The target was a peptidase S24/S26A/S26B/S26C domain-containing protein from Actinomycetota, possibly a single domain of it. Its site spanned strands and adjoining loops, where arginines lay among aromatic and aliphatic side chains.

Target sequence: MSARLEPTLRGWGRVLVEGNSMLPTLRSGDRCLVRWGAPPRLGDVVVARRPDRPDRPDLLVIKRLTAREADGAWLEGDNRDGSHDSWVFGAVAEVDLLGVVRMRYRPRPSRIARAVGHC

Starting design, a helical minibinder of 91 residues: DKAIEERLSDPSPEEIELIFLGAVALLGEIMSDKEKVRKELEELAKMDPTEENMRKLKKVARRIYRKYGKDLSKQDREVLESYMRYLGVKV

Co-folded model of the target and the binder:
Amino acid sequence: MSARLEPTLRGWGRVLVEGNSMLPTLRSGDRCLVRWGAPPRLGDVVVARRPDRPDRPDLLVIKRLTAREADGAWLEGDNRDGSHDSWVFGAVAEVDLLGVVRMRYRPRPSRIARAVGHC
Amino acid sequence: DKAIEERLSDPSPEEIELIFLGAVALLGEIMSDKEKVRKELEELAKMDPTEENMRKLKKVARRIYRKYGKDLSKQDREVLESYMRYLGVKV
């Protein structure tokens, strides 16, 4: 599962959600605005590089930042049925957290809620 | 999970920018096959979301809906209508 990047202006980008790891928050095919370089907070949905694919820095994931630990950021999909996330690839370096997903603009406009209170 | 569109109420400057850019992105995708409209939207995307430029965006959205609304897919028309309501534009 990956996010596709398309440029916009003023530090914002567009991403296409692929896959089901963020259900029910985001569905495959959703299109979102991302604020590049924004410092993520716990509970934000972020766009990140995959630590398990350093050969493909263009392959990005969309996950929720659920914890920060000594060795990096812990990212999890919202989908409780499964997600290829930090439970599989471990913590993600802060430099690899590329932006914060702020809005789904398609198929319907919706702000992306922060979620705090993690297990 | 609630899939209700959020209405703009006393928006912060960042929320205004988010709504402006989201609307431009949406309209550009809907009108991808209409070169003249795409050029207009590309120019709009370069502008700051001032009150004047928000009015310009609203006019473009209204024009697109009036001229092309019946020809859009149901999904595209519904999302455009959602954005017009979100912007406070009568549909």

Every structure and binding outcome here came from computation rather than experiment. Each variant was made from the best design so far, the incumbent, and its replacements were carried forward only if it ranked higher.

## Variant 1: E29A

The E29A variant's predicted affinity for the target decreased. E29, on the binder's second helix, had formed salt bridges with target R14, R31 and R106 and a hydrogen bond to target Y105. Alanine lacks the carboxylate for these interactions, which probably explained the loss, although the variant could not be placed reliably.

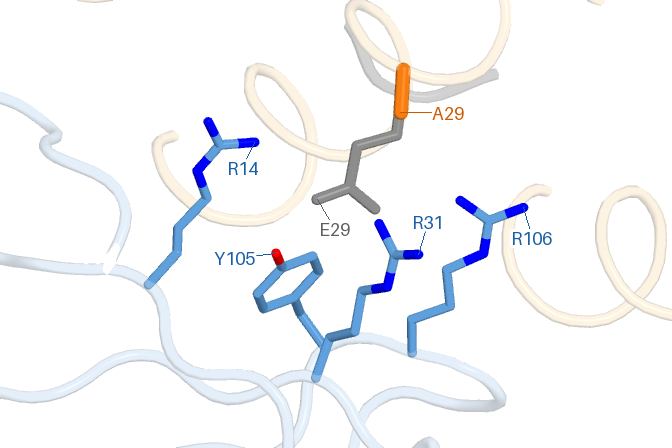
E29A laid onto the earlier pose, with the old side chain gray, the new one orange, and target R14, R31, Y105 and R106 blue. In every panel, a dashed line is a polar contact in that particular model; the description keeps to bonds found in a majority of the models.

## Variant 2: E14D

Modelled in the incumbent, E14D seemed inconsequential for binding. The second-helix glutamate had paired with target R102, whereas the shorter aspartate hardly reached it. That salt bridge apparently contributed little, and E14 stayed.

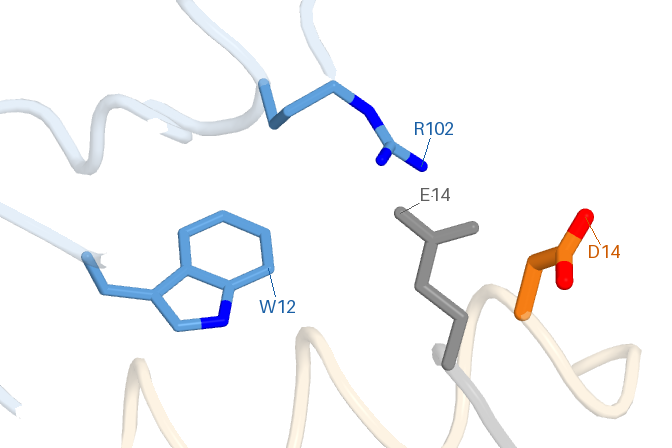
E14D beside target W12 and R102.

## Variant 3: E29K

Carrying E29K, the modelled complex appeared less stable than the incumbent's. No dependable pose emerged, but lysine would have brought a positive charge to the target arginines that glutamate had bridged, presumably exchanging attraction for repulsion.

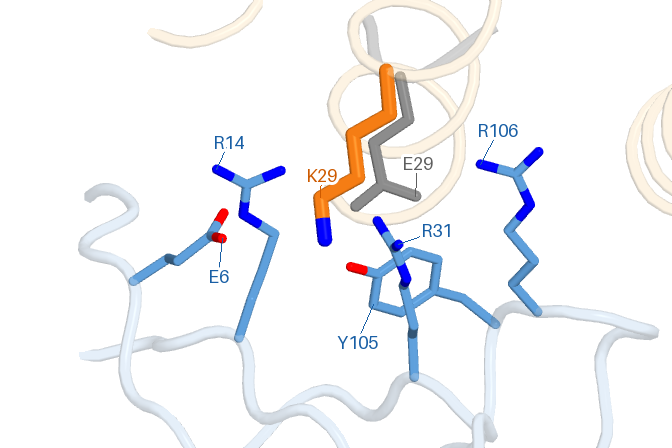
E29K laid onto the earlier pose, near target R14, R31, Y105 and R106.

## Variant 4: D76T

By prediction, D76T probably impaired binding. D76, on the binder's fifth helix, had made a salt bridge with target R106, which neutral threonine could not reproduce. The variant's placement was uncertain, but the result suggested that this charge pair mattered.

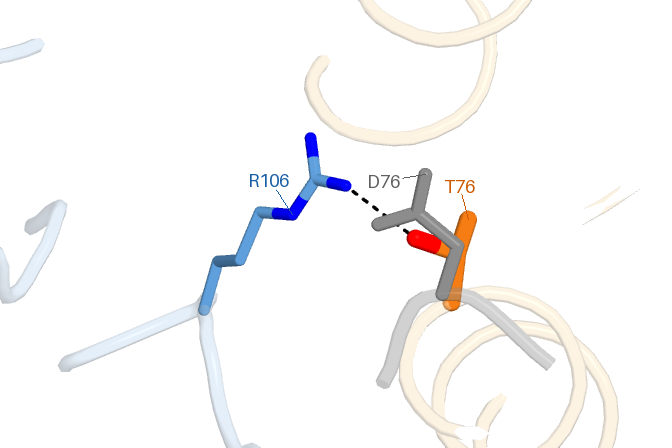
D76T beside target R106.

## Variant 5: L21Y

Computed against the incumbent, L21Y was positive for binding. Leucine on the second helix had rested against target W12; tyrosine kept that contact and extended to target L9 and R10. Elsewhere, binder Q75 came to lie against target P107. The larger aromatic side chain probably helped by spanning the strand and the neighboring loop. This variant became the incumbent.

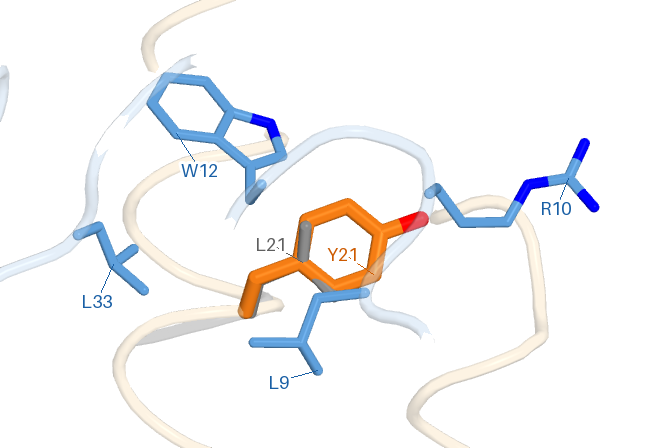
L21Y among target L9, R10, W12 and L33.

## Variant 6: E17V

Given E17V, binding was expected to be essentially unaltered. The second-helix glutamate had offered a hydrogen bond to target W12 and a salt bridge to target R35, while valine simply lay against W12. Binder Y21 traded target L9 and R10 for L33, and binder E15 lost its packing against target R111. New nonpolar contact may have offset the losses. E17 was retained.

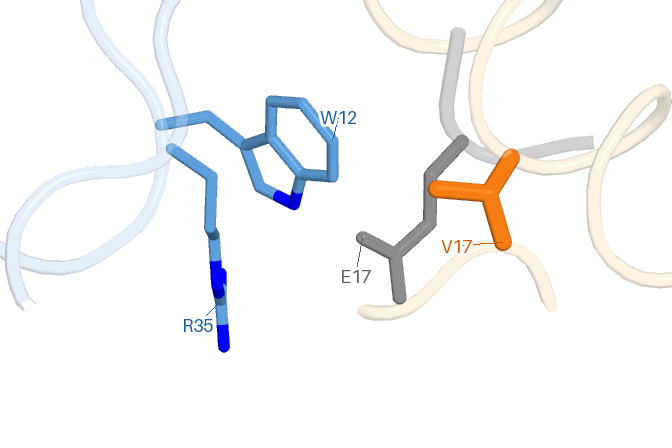
E17V beside target W12 and R35.

## Variant 7: G22Y

The G22Y variant's predicted affinity decreased sharply. Glycine on the second helix had only grazed target L33 and Y105, and the tyrosine variant found no convincing pose. The helix probably approached the target too closely here to admit a ring, so sparse contact need not have meant spare room.

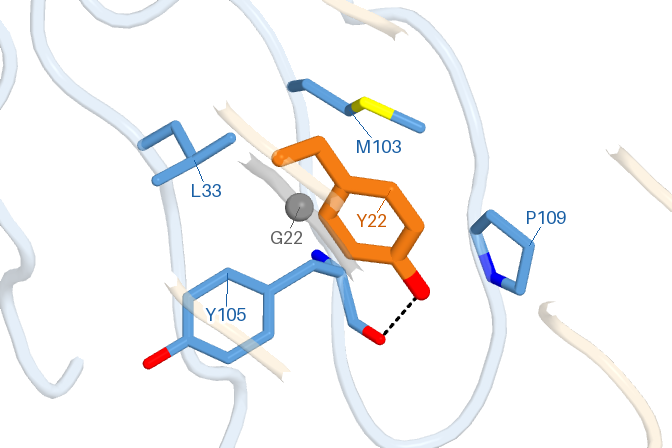
G22Y among target L33, M103, Y105 and P109.

## Variant 8: E29L

In the incumbent, E29L seemed strongly unfavorable to predicted binding. Leucine offered similar bulk to glutamate but could neither pair with the target arginines nor hydrogen-bond to target Y105. Although the bound arrangement was unresolved, filling the space was apparently insufficient.

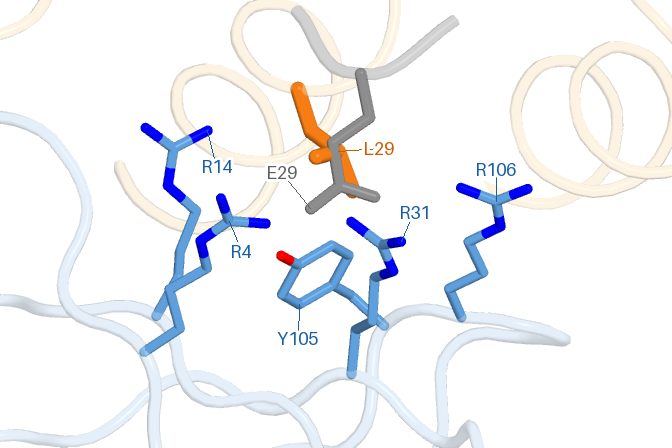
E29L near target R14, R31, Y105 and R106.

## Variant 9: N53S

With N53S, the computed complex appeared less stable than the incumbent's. Neither asparagine nor serine at this fourth-helix position touched the target consistently, so the contacts did not explain the result.

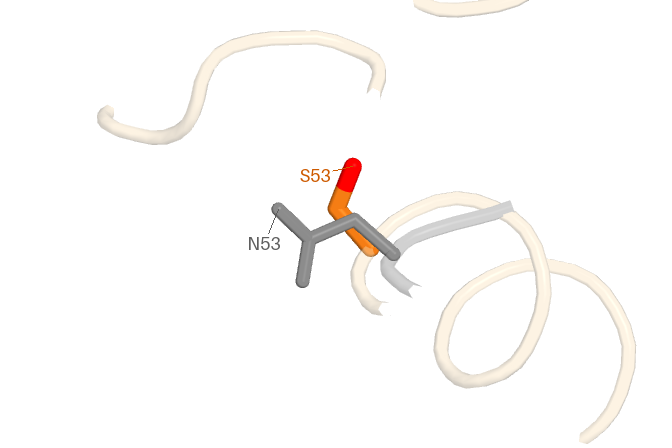
N53S, with no target residue close enough to be drawn.

## Variant 10: E29R and Q75Y

Together, E29R and Q75Y probably impaired binding severely, according to the prediction. Binder E29 had engaged the arginine cluster, and Q75, on the fifth helix, had touched target P107. Neither new side chain could be located with confidence. Charge reversal was a plausible cause, consistent with E29K, but the tyrosine's share could not be separated.

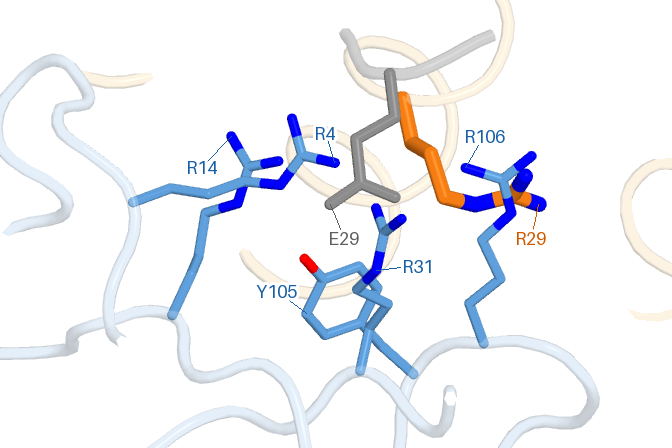
E29R laid onto the earlier pose, near target R14, R31, Y105 and R106.

## Variant 11: L26N

The computed outcome of L26N was strongly negative for binding relative to the incumbent. Leucine on the second helix had leaned on target R106, and the asparagine variant had no trustworthy pose. An amide may have been costly to bury without hydrogen-bonding partners.

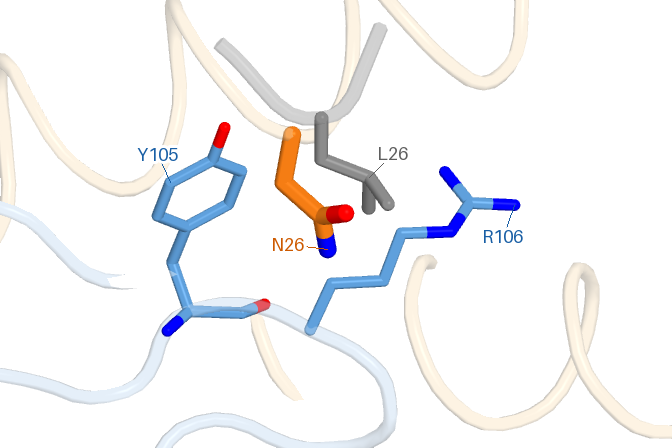
L26N beside target Y105 and R106.

## Variant 12: L26A

Given L26A, binding was expected to be greatly improved. Where leucine had met only target R106, alanine fitted against both Y105 and R106. Binder V79 shifted from target P107 to R106, binder K46 reached target T8, and binder R7 came near the like-charged target R111. Taken with L26N, this suggested that a small nonpolar side chain let the helix seat more closely. The variant, carrying L21Y and L26A, became the incumbent.

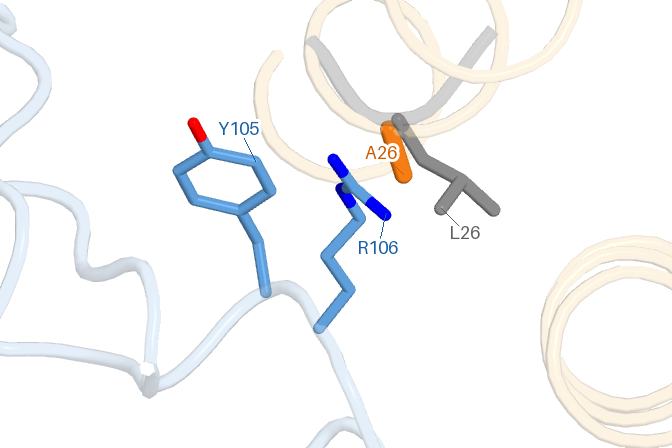
L26A beside target Y105 and R106.

## Variant 13: E29A

On this incumbent, the E29A variant's predicted affinity fell steeply. Alanine touched target R106, but glutamate's salt bridges and its hydrogen bond to target Y105 were gone. Binder A26 and V79 also lost contact with R106, and binder Y86 lost a hydrogen bond to the backbone of target P109. The glutamate thus seemed to hold the surrounding interface in register.

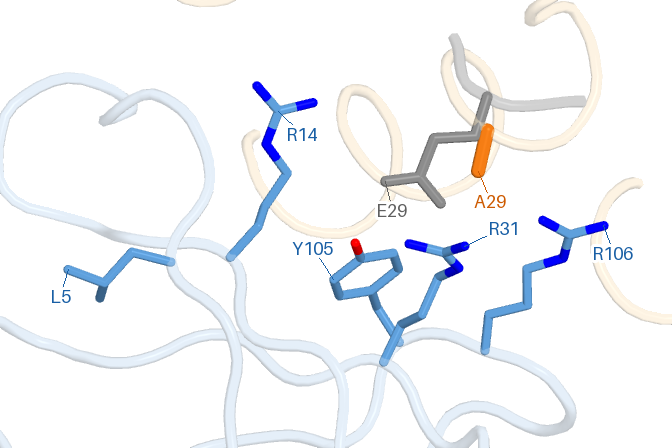
E29A near target R14, R31, Y105 and R106.

## Variant 14: E42N and Y83I

Placed in the incumbent, E42N and Y83I seemed highly unfavorable to modelled binding, and the pose became uncertain. E42, on the third helix, had made no lasting target contact. Y83, on the fifth, had lain against target M103 and P109 and hydrogen-bonded to the backbone of Y105. Losing its ring and hydroxyl was the likelier cause, though neither replacement was tested alone.

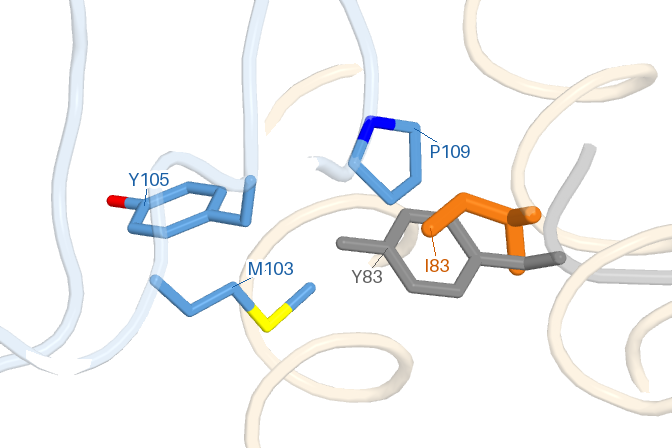
Y83I among target M103, Y105 and P109.

## Variant 15: A45E

Carrying A45E, the predicted complex appeared less stable than the incumbent's. Alanine on the third helix had skimmed target T8, L9 and R10. Glutamate pressed against L9 and formed a salt bridge with target R14, but binder Y21 lost target L9 and binder K46 lost target T8. The longer side chain may have displaced contacts worth more than those it added.

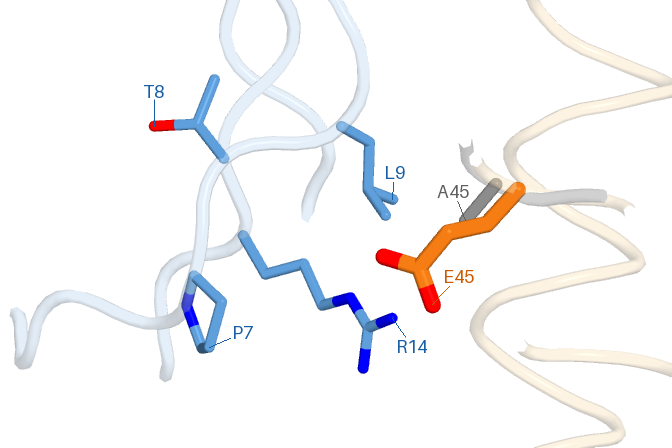
A45E near target P7, T8, L9 and R14.

## Variant 16: R7F and E15T

R7F and E15T probably improved binding, as computed. R7, on the binder's first helix, had sat near the positive target R111; phenylalanine instead nestled against target M103, S110 and R111. On the second helix, T15 made a hydrogen bond to R111 in place of E15's salt bridge, while binder D10 gained a salt bridge to that arginine. Relieved repulsion and added packing were plausible reasons, but neither replacement could be credited alone. Both entered the incumbent.

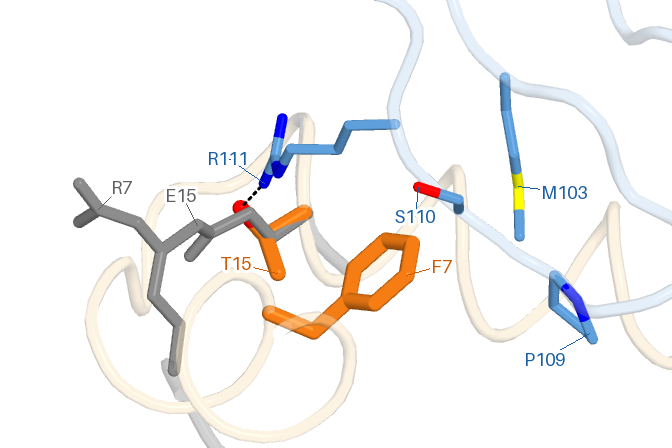
R7F and E15T near target M103, P109, S110 and R111.

## Variant 17: A26D and E29P

Computed against the incumbent, A26D with E29P was strongly negative for binding, and gave no reliable pose. Aspartate put a charge where alanine had fitted against target Y105 and R106. Proline removed the carboxylate facing the arginine cluster and may have distorted the second helix. Either could have been responsible.

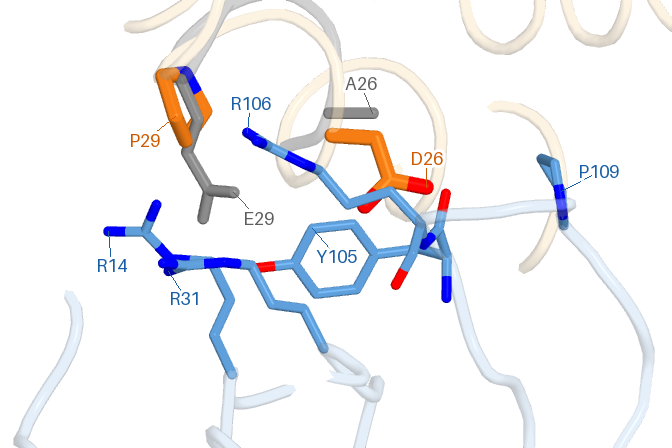
A26D and E29P laid onto the earlier pose, near target R14, R31, Y105 and R106.

## The preferred interface

The best design was variant 16, carrying R7F, E15T, L21Y and L26A. Its predicted binding ranked far above that of the start, and its interface was modelled with confidence.

Final sequence: DKAIEEFLSDPSPETIELIFYGAVAALGEIMSDKEKVRKELEELAKMDPTEENMRKLKKVARRIYRKYGKDLSKQDREVLESYMRYLGVKV

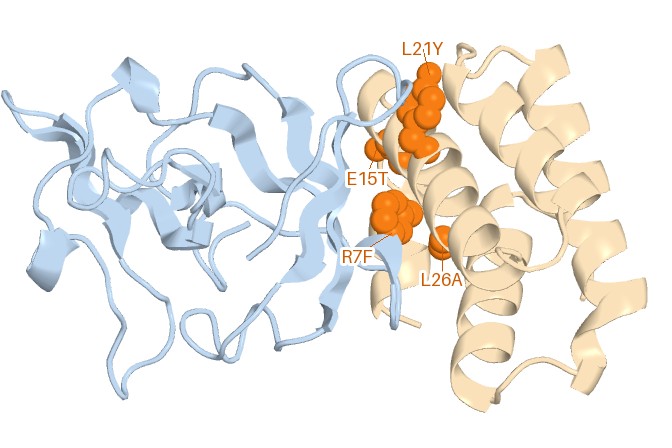
The whole final complex, with the target pale blue, the binder pale orange and side chains that differ from the start as orange spheres.

The predictions favored an interface centered on the binder's second helix. Glutamate at position 29 faced target R14, R31, Y105 and R106; alanine at 26 and glycine at 22 appeared to permit a close approach; and tyrosine at 21 covered target L9, R10 and W12. On the fifth helix, aspartate was preferred to threonine at 76, and tyrosine probably mattered at 83. Near target R111, phenylalanine at binder position 7 and threonine at 15 were favored as a pair, whereas the salt bridges from binder positions 14 and 17 each seemed dispensable.

The predictions disfavored nonpolar or positive side chains at binder position 29, a bulky ring at 22, and leucine or especially asparagine at 26. They also disfavored serine at 53, for reasons unexplained, and glutamate at 45, which suggested that even this arginine-rich site did not reward a new salt bridge made at the expense of neighboring packing.